Side-chain replacements in a nanobody designed against a Shewanella DUF2835 domain-containing protein

The starting design was a 123-residue nanobody (VHH), modelled with its CDR2 running along a strand of the target, a DUF2835 domain-containing protein from Shewanella. All statements about binding rest on computed assessments of predicted structures, not on measurements.

Target sequence: MEFYFSLRVSYDDFLPYYQGTVSKVLVKDAQGRELLINGRYFRPFVNSLGVNGNFKLSLDGQGNFVLLELV

Starting design: DVQLVESGGGLVQPGGSLRLSCAASGFTFSSYAMGWFRQAPGKEREFIGAISSGGDIEFYAVSEWGRFTISRDNSKNTLYLQMNSLRPEDTAVYYCAAENSGGYYRESKYDYWGQGTLVTVSS

Predicted complex (target, then binder):
């Protein structure tokens, strides 16, 4: 139910997700598995440098979003 | 009775594309995460990818994401797999499956399985 990943995206590269022209963000966990996550969940973490950090994603038993945290 | 029925398989040339469908009935489709698996002759079944019940999260095996795209239409109770740039090693029986216990890549967590559709990639 939990996934750990790093994301390093500049503000310019993230802007399409914020503006809604691209809906999902590609991330990789520590094993190299790829996830596409709706970009709206990263909006609380956007600043002038973009979206940068180490994240924990929690999902429910139906695979839906529960929580996204900086770790 | 729960049913998952895959369709869209067939013979395709290398470099070609196919779109597989999985029609679901007998359960609340929108309450389940859905997955695609495949089994090549003489090999164990392997995970391709999965999609959350609401469609907001897609999860792919390490090597597959760039060529394969999972989608779902909850209004039609249908799961899809778009396969592009097909290669002979993609030849397999493709299965759709349903789970709601957070299994994702873990085959043993899937409650319901289709019968499979054969994809053959050959010139």
């Amino acid at each position: 139910m939990e996934f750990y990943f790093s994301l390093r995206v500049s503000y310019d590269d993230f802007l399409p997700y914020y503006q809604g022209t691209v809906s999902k963000v590609l991330v990789k966990d520590a094993q190299g598995r790829e996830l596409l996550i709706n970009g709206r969940y990263f909006r609380p973490f956007v600043n002038s440098l973009g979206v940068n950090g180490n994240f924990k994603l929690s999902l429910d038993g139906q695979g839906n979003f529960v929580l996204l945290e900086l770790v | 009775d729960v049913q998952l029925v895959e369709s869209g398989g067939g013979l395709v040339q290398p470099g070609g594309s196919l779109r597989l469908s999985c029609a679901a009935s007998g359960f609340t489709f929108s309450s389940y995460a859905m997955g695609w698996f495949r089994q090549a002759p003489g090999k164990e079944r392997e995970f391709i990818g999965a999609i959350s019940s609401g469609g907001d999260i897609e999860f792919y095996a390490v090597s597959e994401w760039g060529r394969f795209t999972i989608s779902r239409d909850n209004s039609k109770n249908t799961l899809y797999l778009q396969m592009n740039s097909l290669r002979p090693e993609d030849t397999a029986v493709y299965y759709c499956a349903a789970e709601n216990s957070g299994g994702y890549y873990r085959e043993s967590k899937y409650d319901y399985w289709g019968q499979g559709t054969l994809v053959t990639v050959s010139s």

Residues are numbered sequentially along each chain, not by an antibody scheme. Binder D56, E58 and Y60 formed backbone hydrogen bonds with target strand residues N38, L36 and E34, respectively. Between them, binder I57 lay against target I37 and L59, and binder F59 against target F3, R33 and L35. All three CDRs also contacted the target loop spanning D60 to N64. Each candidate was made from, and compared with, the best design so far.

The S31Y/S52Q candidate's affinity was estimated to be lower than that of the starting design. Binder S31 in CDR1 had made a backbone hydrogen bond to target Q62, and S52 in CDR2 had rested on target G63. The candidate could not be placed reliably. Larger side chains may have crowded the loop, but neither replacement could be blamed individually.

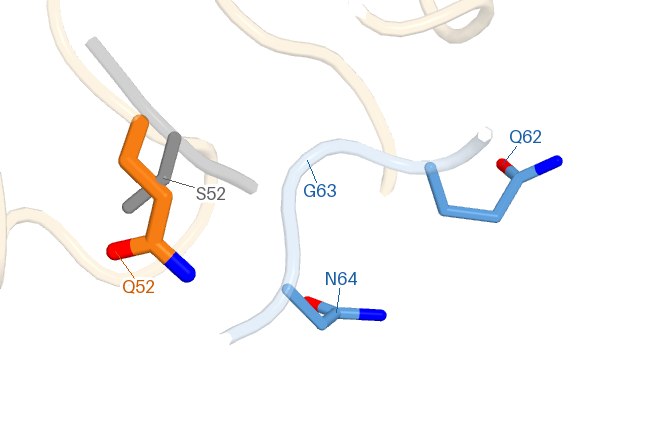
Binder S52Q near target Q62, G63 and N64, with the old side chain gray, the new one orange and target residues blue. Only one of the repeated predictions is pictured each time, with dashes for its possible hydrogen bonds; the text goes by what most predictions agree on, which may be fewer bonds.

Taken alone, F59E was predicted to bind less tightly than the starting design. The CDR2 phenylalanine had contacted target F3, R33 and L35, whereas glutamate gave no dependable pose. Despite the nearby arginine, a carboxylate was probably costly to bury in this largely nonpolar patch.

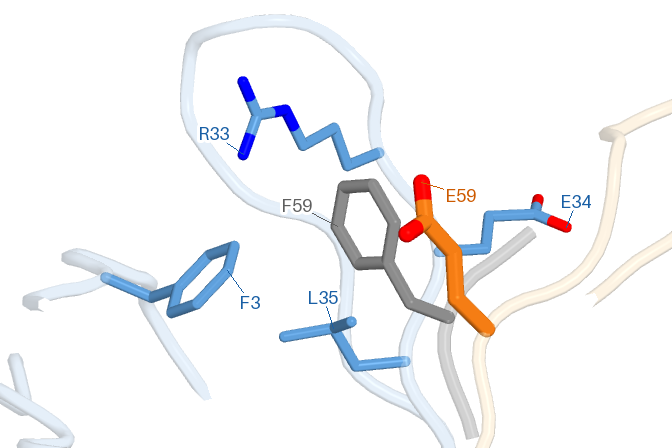
Binder F59E beside target F3, R33, E34 and L35.

In the modelled complex, S53F/Y104N was an affinity-reducing change. Binder S53 in CDR2 had hydrogen-bonded to target Q62 and N64, while Y104 in CDR3 had covered target F3, L59 and G63 and bonded to the D60 backbone. The new arrangement was uncertain, and losing either the small polar serine or the nonpolar surface of the ring could have contributed.

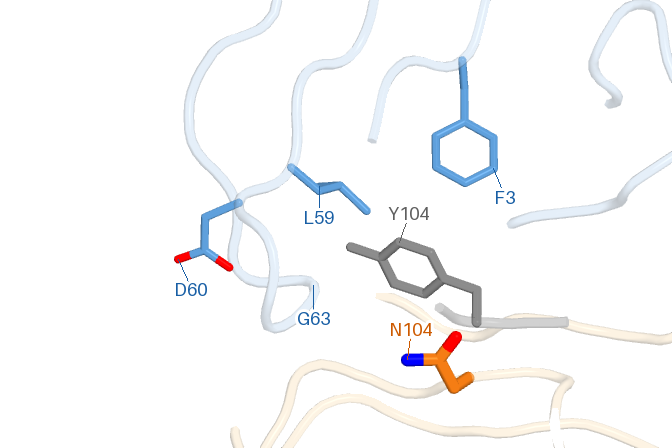
Binder Y104N with target F3, L59, D60 and G63.

For E99T/Y104V, the prediction was improved binding. In CDR3, position 99 only grazed target G61 before and after, while V104 exchanged the tyrosine's contacts for packing against target M1. Elsewhere, binder A33 and S52 gained contacts with target Q62 and N64, respectively, and binder S53 gained a hydrogen bond to Q62. The smaller side chains may have let the binder settle against the loop, although their effects were not separated. Both replacements were carried forward.

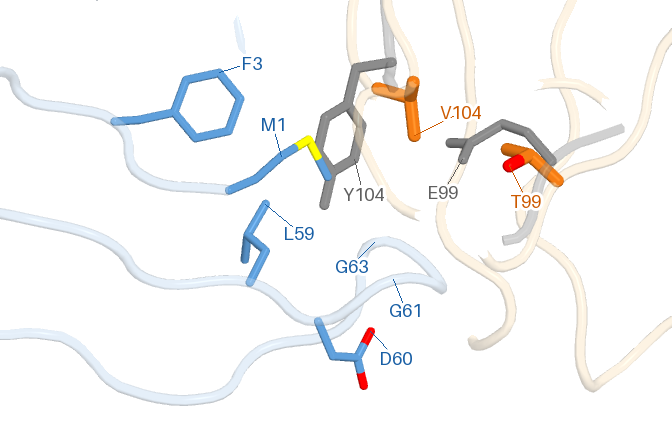
Binder E99T/Y104V with target M1, F3, L59, D60, G61 and G63.

Given G54L, binding was expected to be stronger than in the E99T/Y104V design. This CDR2 position kept its backbone hydrogen bond to target N64, and leucine now also lay against that residue. The benefit plausibly came from adding contact surface where glycine offered no side chain. G54L was retained.

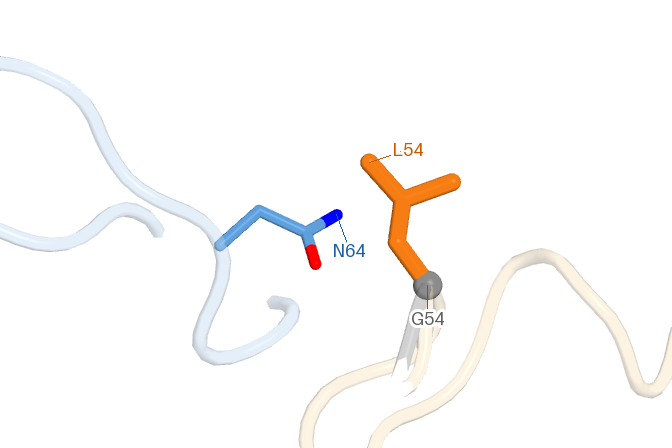
Binder G54L next to target N64.

E58A appeared detrimental to predicted binding. The CDR2 glutamate had formed a salt bridge with target K24 and packed against K24 and L36. Alanine preserved only the backbone pairing with L36, and binder F59 also lost a contact with target M1. Strand pairing thus seemed to supply only part of this position's contribution, and E58 was kept.

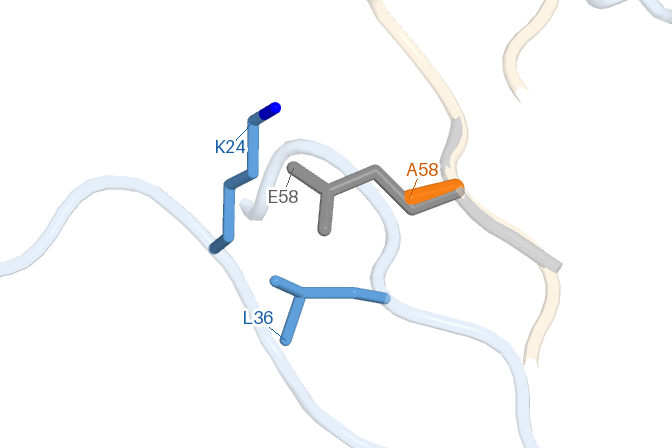
Binder E58A with target K24 and L36.

The S101R candidate's affinity was estimated to be close to that of the best design so far. Serine and arginine made the same backbone-to-backbone hydrogen bond from CDR3 to target G61. The long, charged side chain found no partner, which probably explained its lack of effect, and it was not adopted.

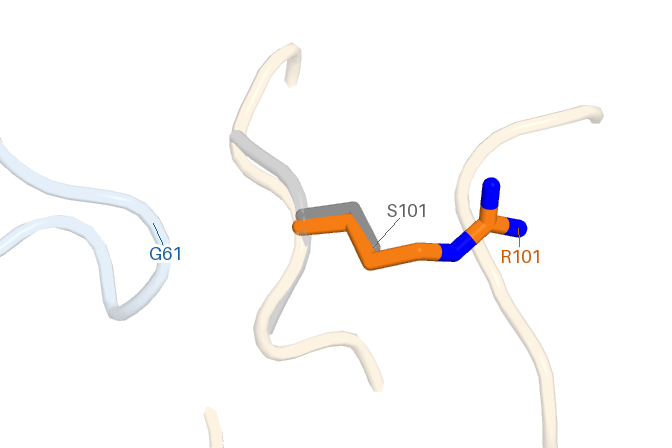
Binder S101R beside target G61.

On its own, F59N was predicted to bind far less tightly. In the best design so far, binder F59 sat among target M1, F3, L35, L59 and G63; with asparagine, no reliable complex emerged. Together with F59E, this suggested that the patch disfavored polar side chains whether or not they were charged.

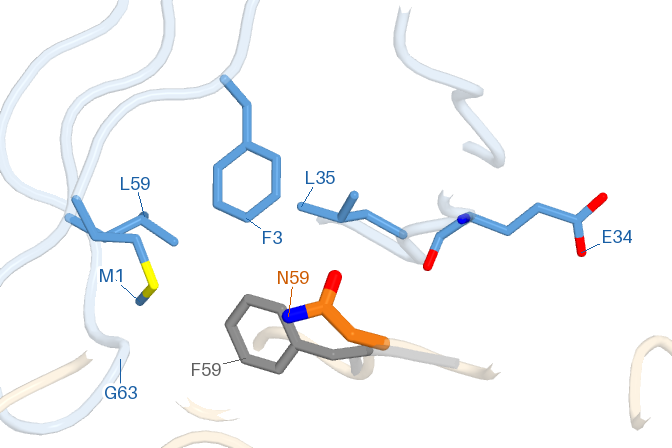
Binder F59N, laid onto the earlier design's pose, with target M1, F3, L35, L59 and G63.

D56Y/G103F was computed to be a strongly affinity-reducing change. Besides pairing with target N38, binder D56 in CDR2 had formed a salt bridge with target R40 and a hydrogen bond with Y41. Binder G103 in CDR3 had only brushed target M1. The candidate's placement was unresolved, so the loss of the aspartate's polar contacts could not be distinguished from crowding by either new ring.

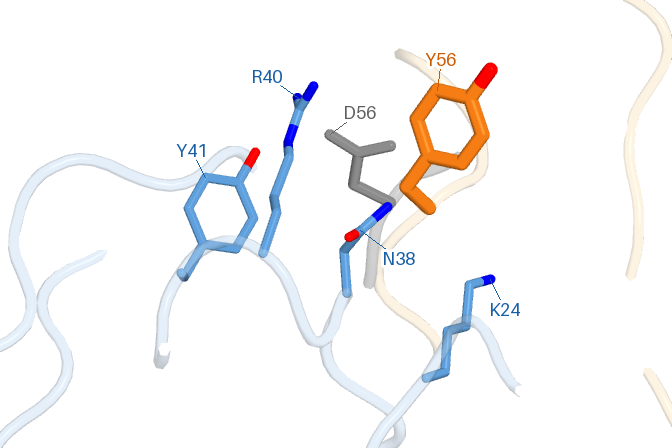
Binder D56Y, laid onto the earlier design's pose, with target K24, N38, R40 and Y41.

The computed result for F59I was improved binding. Isoleucine kept the contacts with target F3 and L35 but gave up those with M1, L59 and G63, and binder I57 lost its contact with target I37. These losses did not explain the gain. Unlike glutamate and asparagine, however, isoleucine kept the position hydrophobic, and its compact shape may have fitted better than the ring. F59I joined the retained replacements.

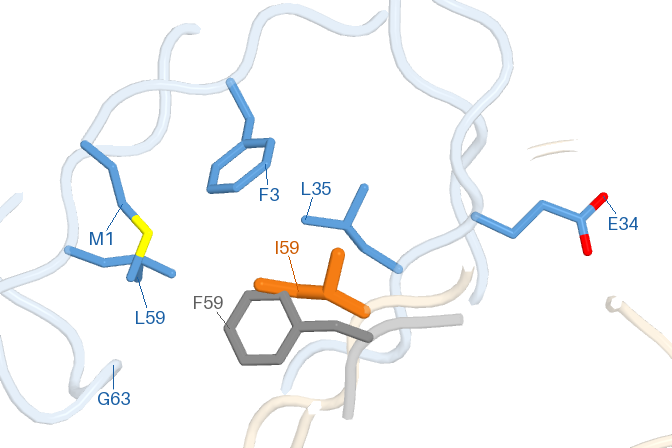
Binder F59I among target M1, F3, L35, L59 and G63.

With G102N, binding was expected to be greatly diminished. The CDR3 glycine had paired backbone to backbone with target G61. Asparagine still hydrogen-bonded to the G61 backbone and touched target M1, but the main-chain pairing disappeared, as did a hydrogen bond from binder S53 to target Q62. Glycine may have allowed a loop conformation that asparagine could not readily maintain.

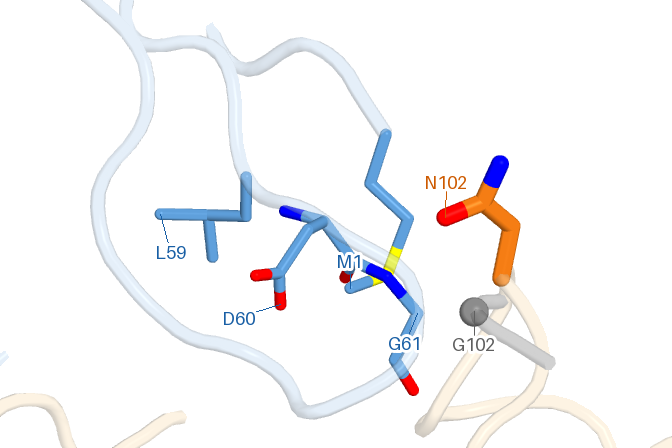
Binder G102N with target M1, L59, D60 and G61.

S52I appeared highly detrimental to modelled binding. The CDR2 serine had nestled against target G63 and N64, and isoleucine left the binder without a credible pose. The target loop probably approached too closely to admit a larger side chain, consistent with the earlier candidate containing S52Q.

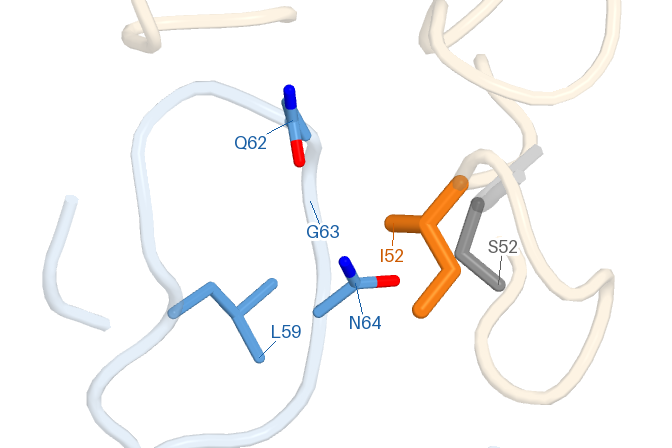
Binder S52I near target L59, Q62, G63 and N64.

The affinity of S31I/S101F was estimated to be lower than that of the best design so far. Binder position 31 kept its backbone hydrogen bond to target Q62, and position 101 its pairing with target G61. Neither hydrophobic side chain gained any packing, and the unchanged contacts did not account for the decline.

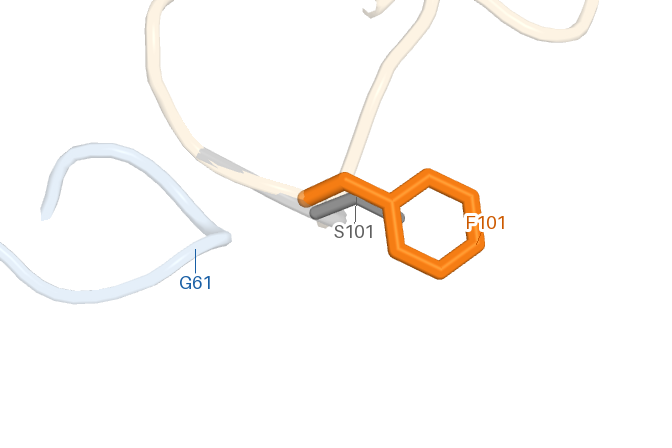
Binder S101F beside target G61.

The S52T/N100M candidate was predicted to bind far less tightly. Binder S52 had lain against target G63 and N64, whereas N100 in CDR3 had scarcely reached target G61 and Q62. No trustworthy pose was obtained. Even threonine's extra methyl group may have been too much at position 52, although an effect of the methionine could not be excluded.

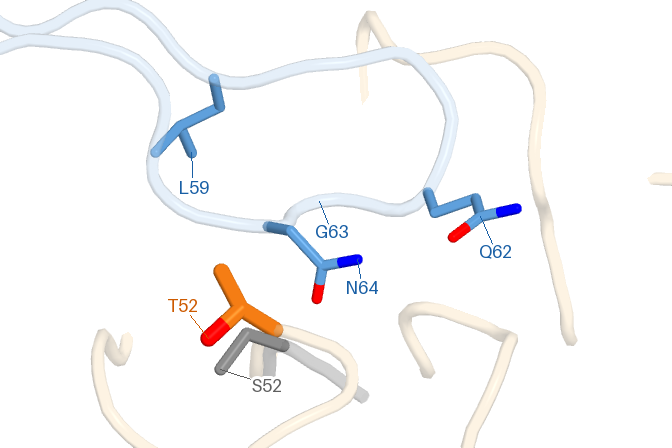
Binder S52T near target L59, Q62, G63 and N64.

In the predicted complex, G55N was an affinity-neutral change. The backbone hydrogen bond from this CDR2 position to target K24 persisted, and the amide side chain added no contact. There seemed to be room for asparagine but no benefit from it, so glycine was kept.

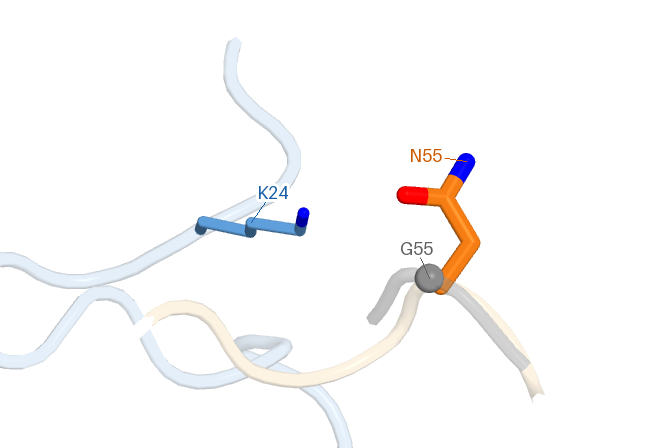
Binder G55N next to target K24.

For A33R/S53D, the prediction was much poorer binding. Binder A33 in CDR1 had rested against target Q62, and binder S53 had hydrogen-bonded to target Q62 and N64. The candidate could not be positioned with confidence. Arginine may have crowded the loop, or aspartate, which lacks serine's hydroxyl donor, may have disrupted the hydrogen bonds.

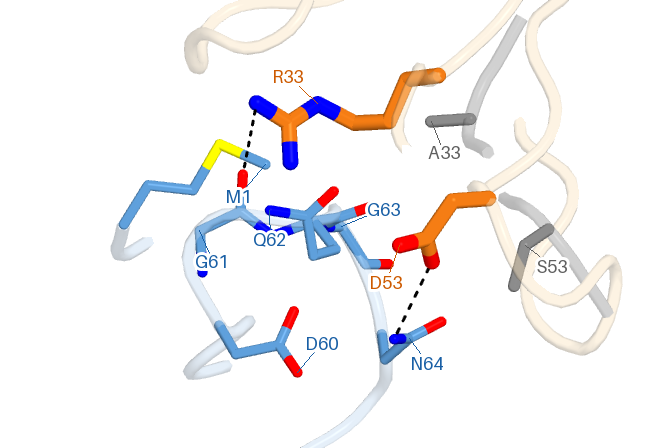
Binder A33R/S53D with target M1 and the loop from D60 to N64.

Given I57E, binding was expected to be much weaker. The CDR2 isoleucine had packed against target L59 and F65, and glutamate yielded no reliable arrangement. As at binder position 59, the likely cause was a charge placed against nonpolar side chains that could not compensate for its lost hydration.

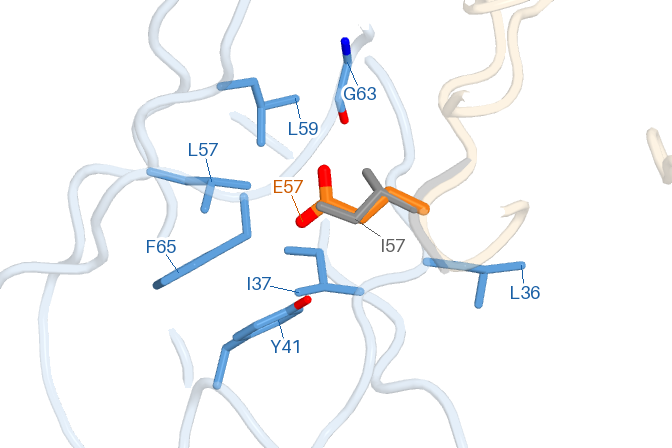
Binder I57E, laid onto the earlier design's pose, with target residues including I37, L59 and F65.

The best design overall carried G54L/F59I/E99T/Y104V. It was predicted to bind far better than the starting design, although confidence in its modelled interface was moderate.

Final design: DVQLVESGGGLVQPGGSLRLSCAASGFTFSSYAMGWFRQAPGKEREFIGAISSLGDIEIYAVSEWGRFTISRDNSKNTLYLQMNSLRPEDTAVYYCAATNSGGVYRESKYDYWGQGTLVTVSS

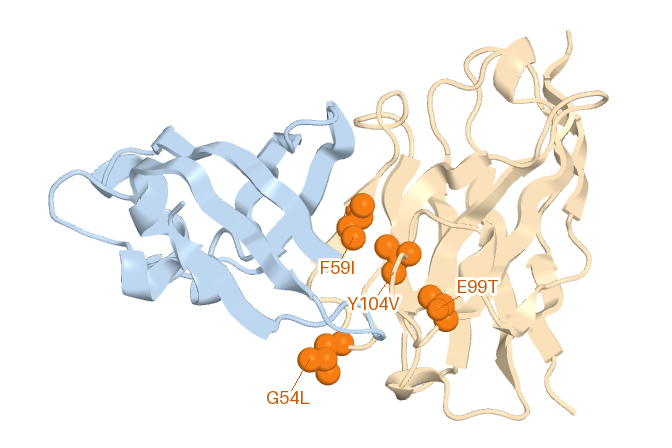
The final complex, with the target pale blue, the binder pale orange and the side chains that differ from the start as orange spheres.

Taken together, the predictions favored a binder that paired its backbone with the target strand from E34 to N38 and presented hydrophobic side chains alongside it. Binder I57 served target L59 and F65, while binder position 59 served target F3 and L35, with isoleucine preferred to phenylalanine. Glutamate was favored at binder position 58, opposite target K24. Aspartate at binder position 56, against target N38 and Y41, also seemed worth keeping, although it was replaced only in a pair and its salt bridge to target R40 was absent from the final model.

At the target loop from G61 to N64, the predictions favored small binder residues: serine at 52, glycine at 102 and, on evidence from paired replacements only, alanine at 33 and serine at 53. Added bulk helped at binder position 54, where leucine reached target N64, and binder T99 and V104 were favored as a pair. Binder positions 55 and 101, which made contact through the backbone, tolerated asparagine and arginine, respectively, without gain. The predictions argued against polar or charged side chains on the hydrophobic patch, removal of the glutamate facing target K24, and enlargement of binder S52 or G102 against the loop.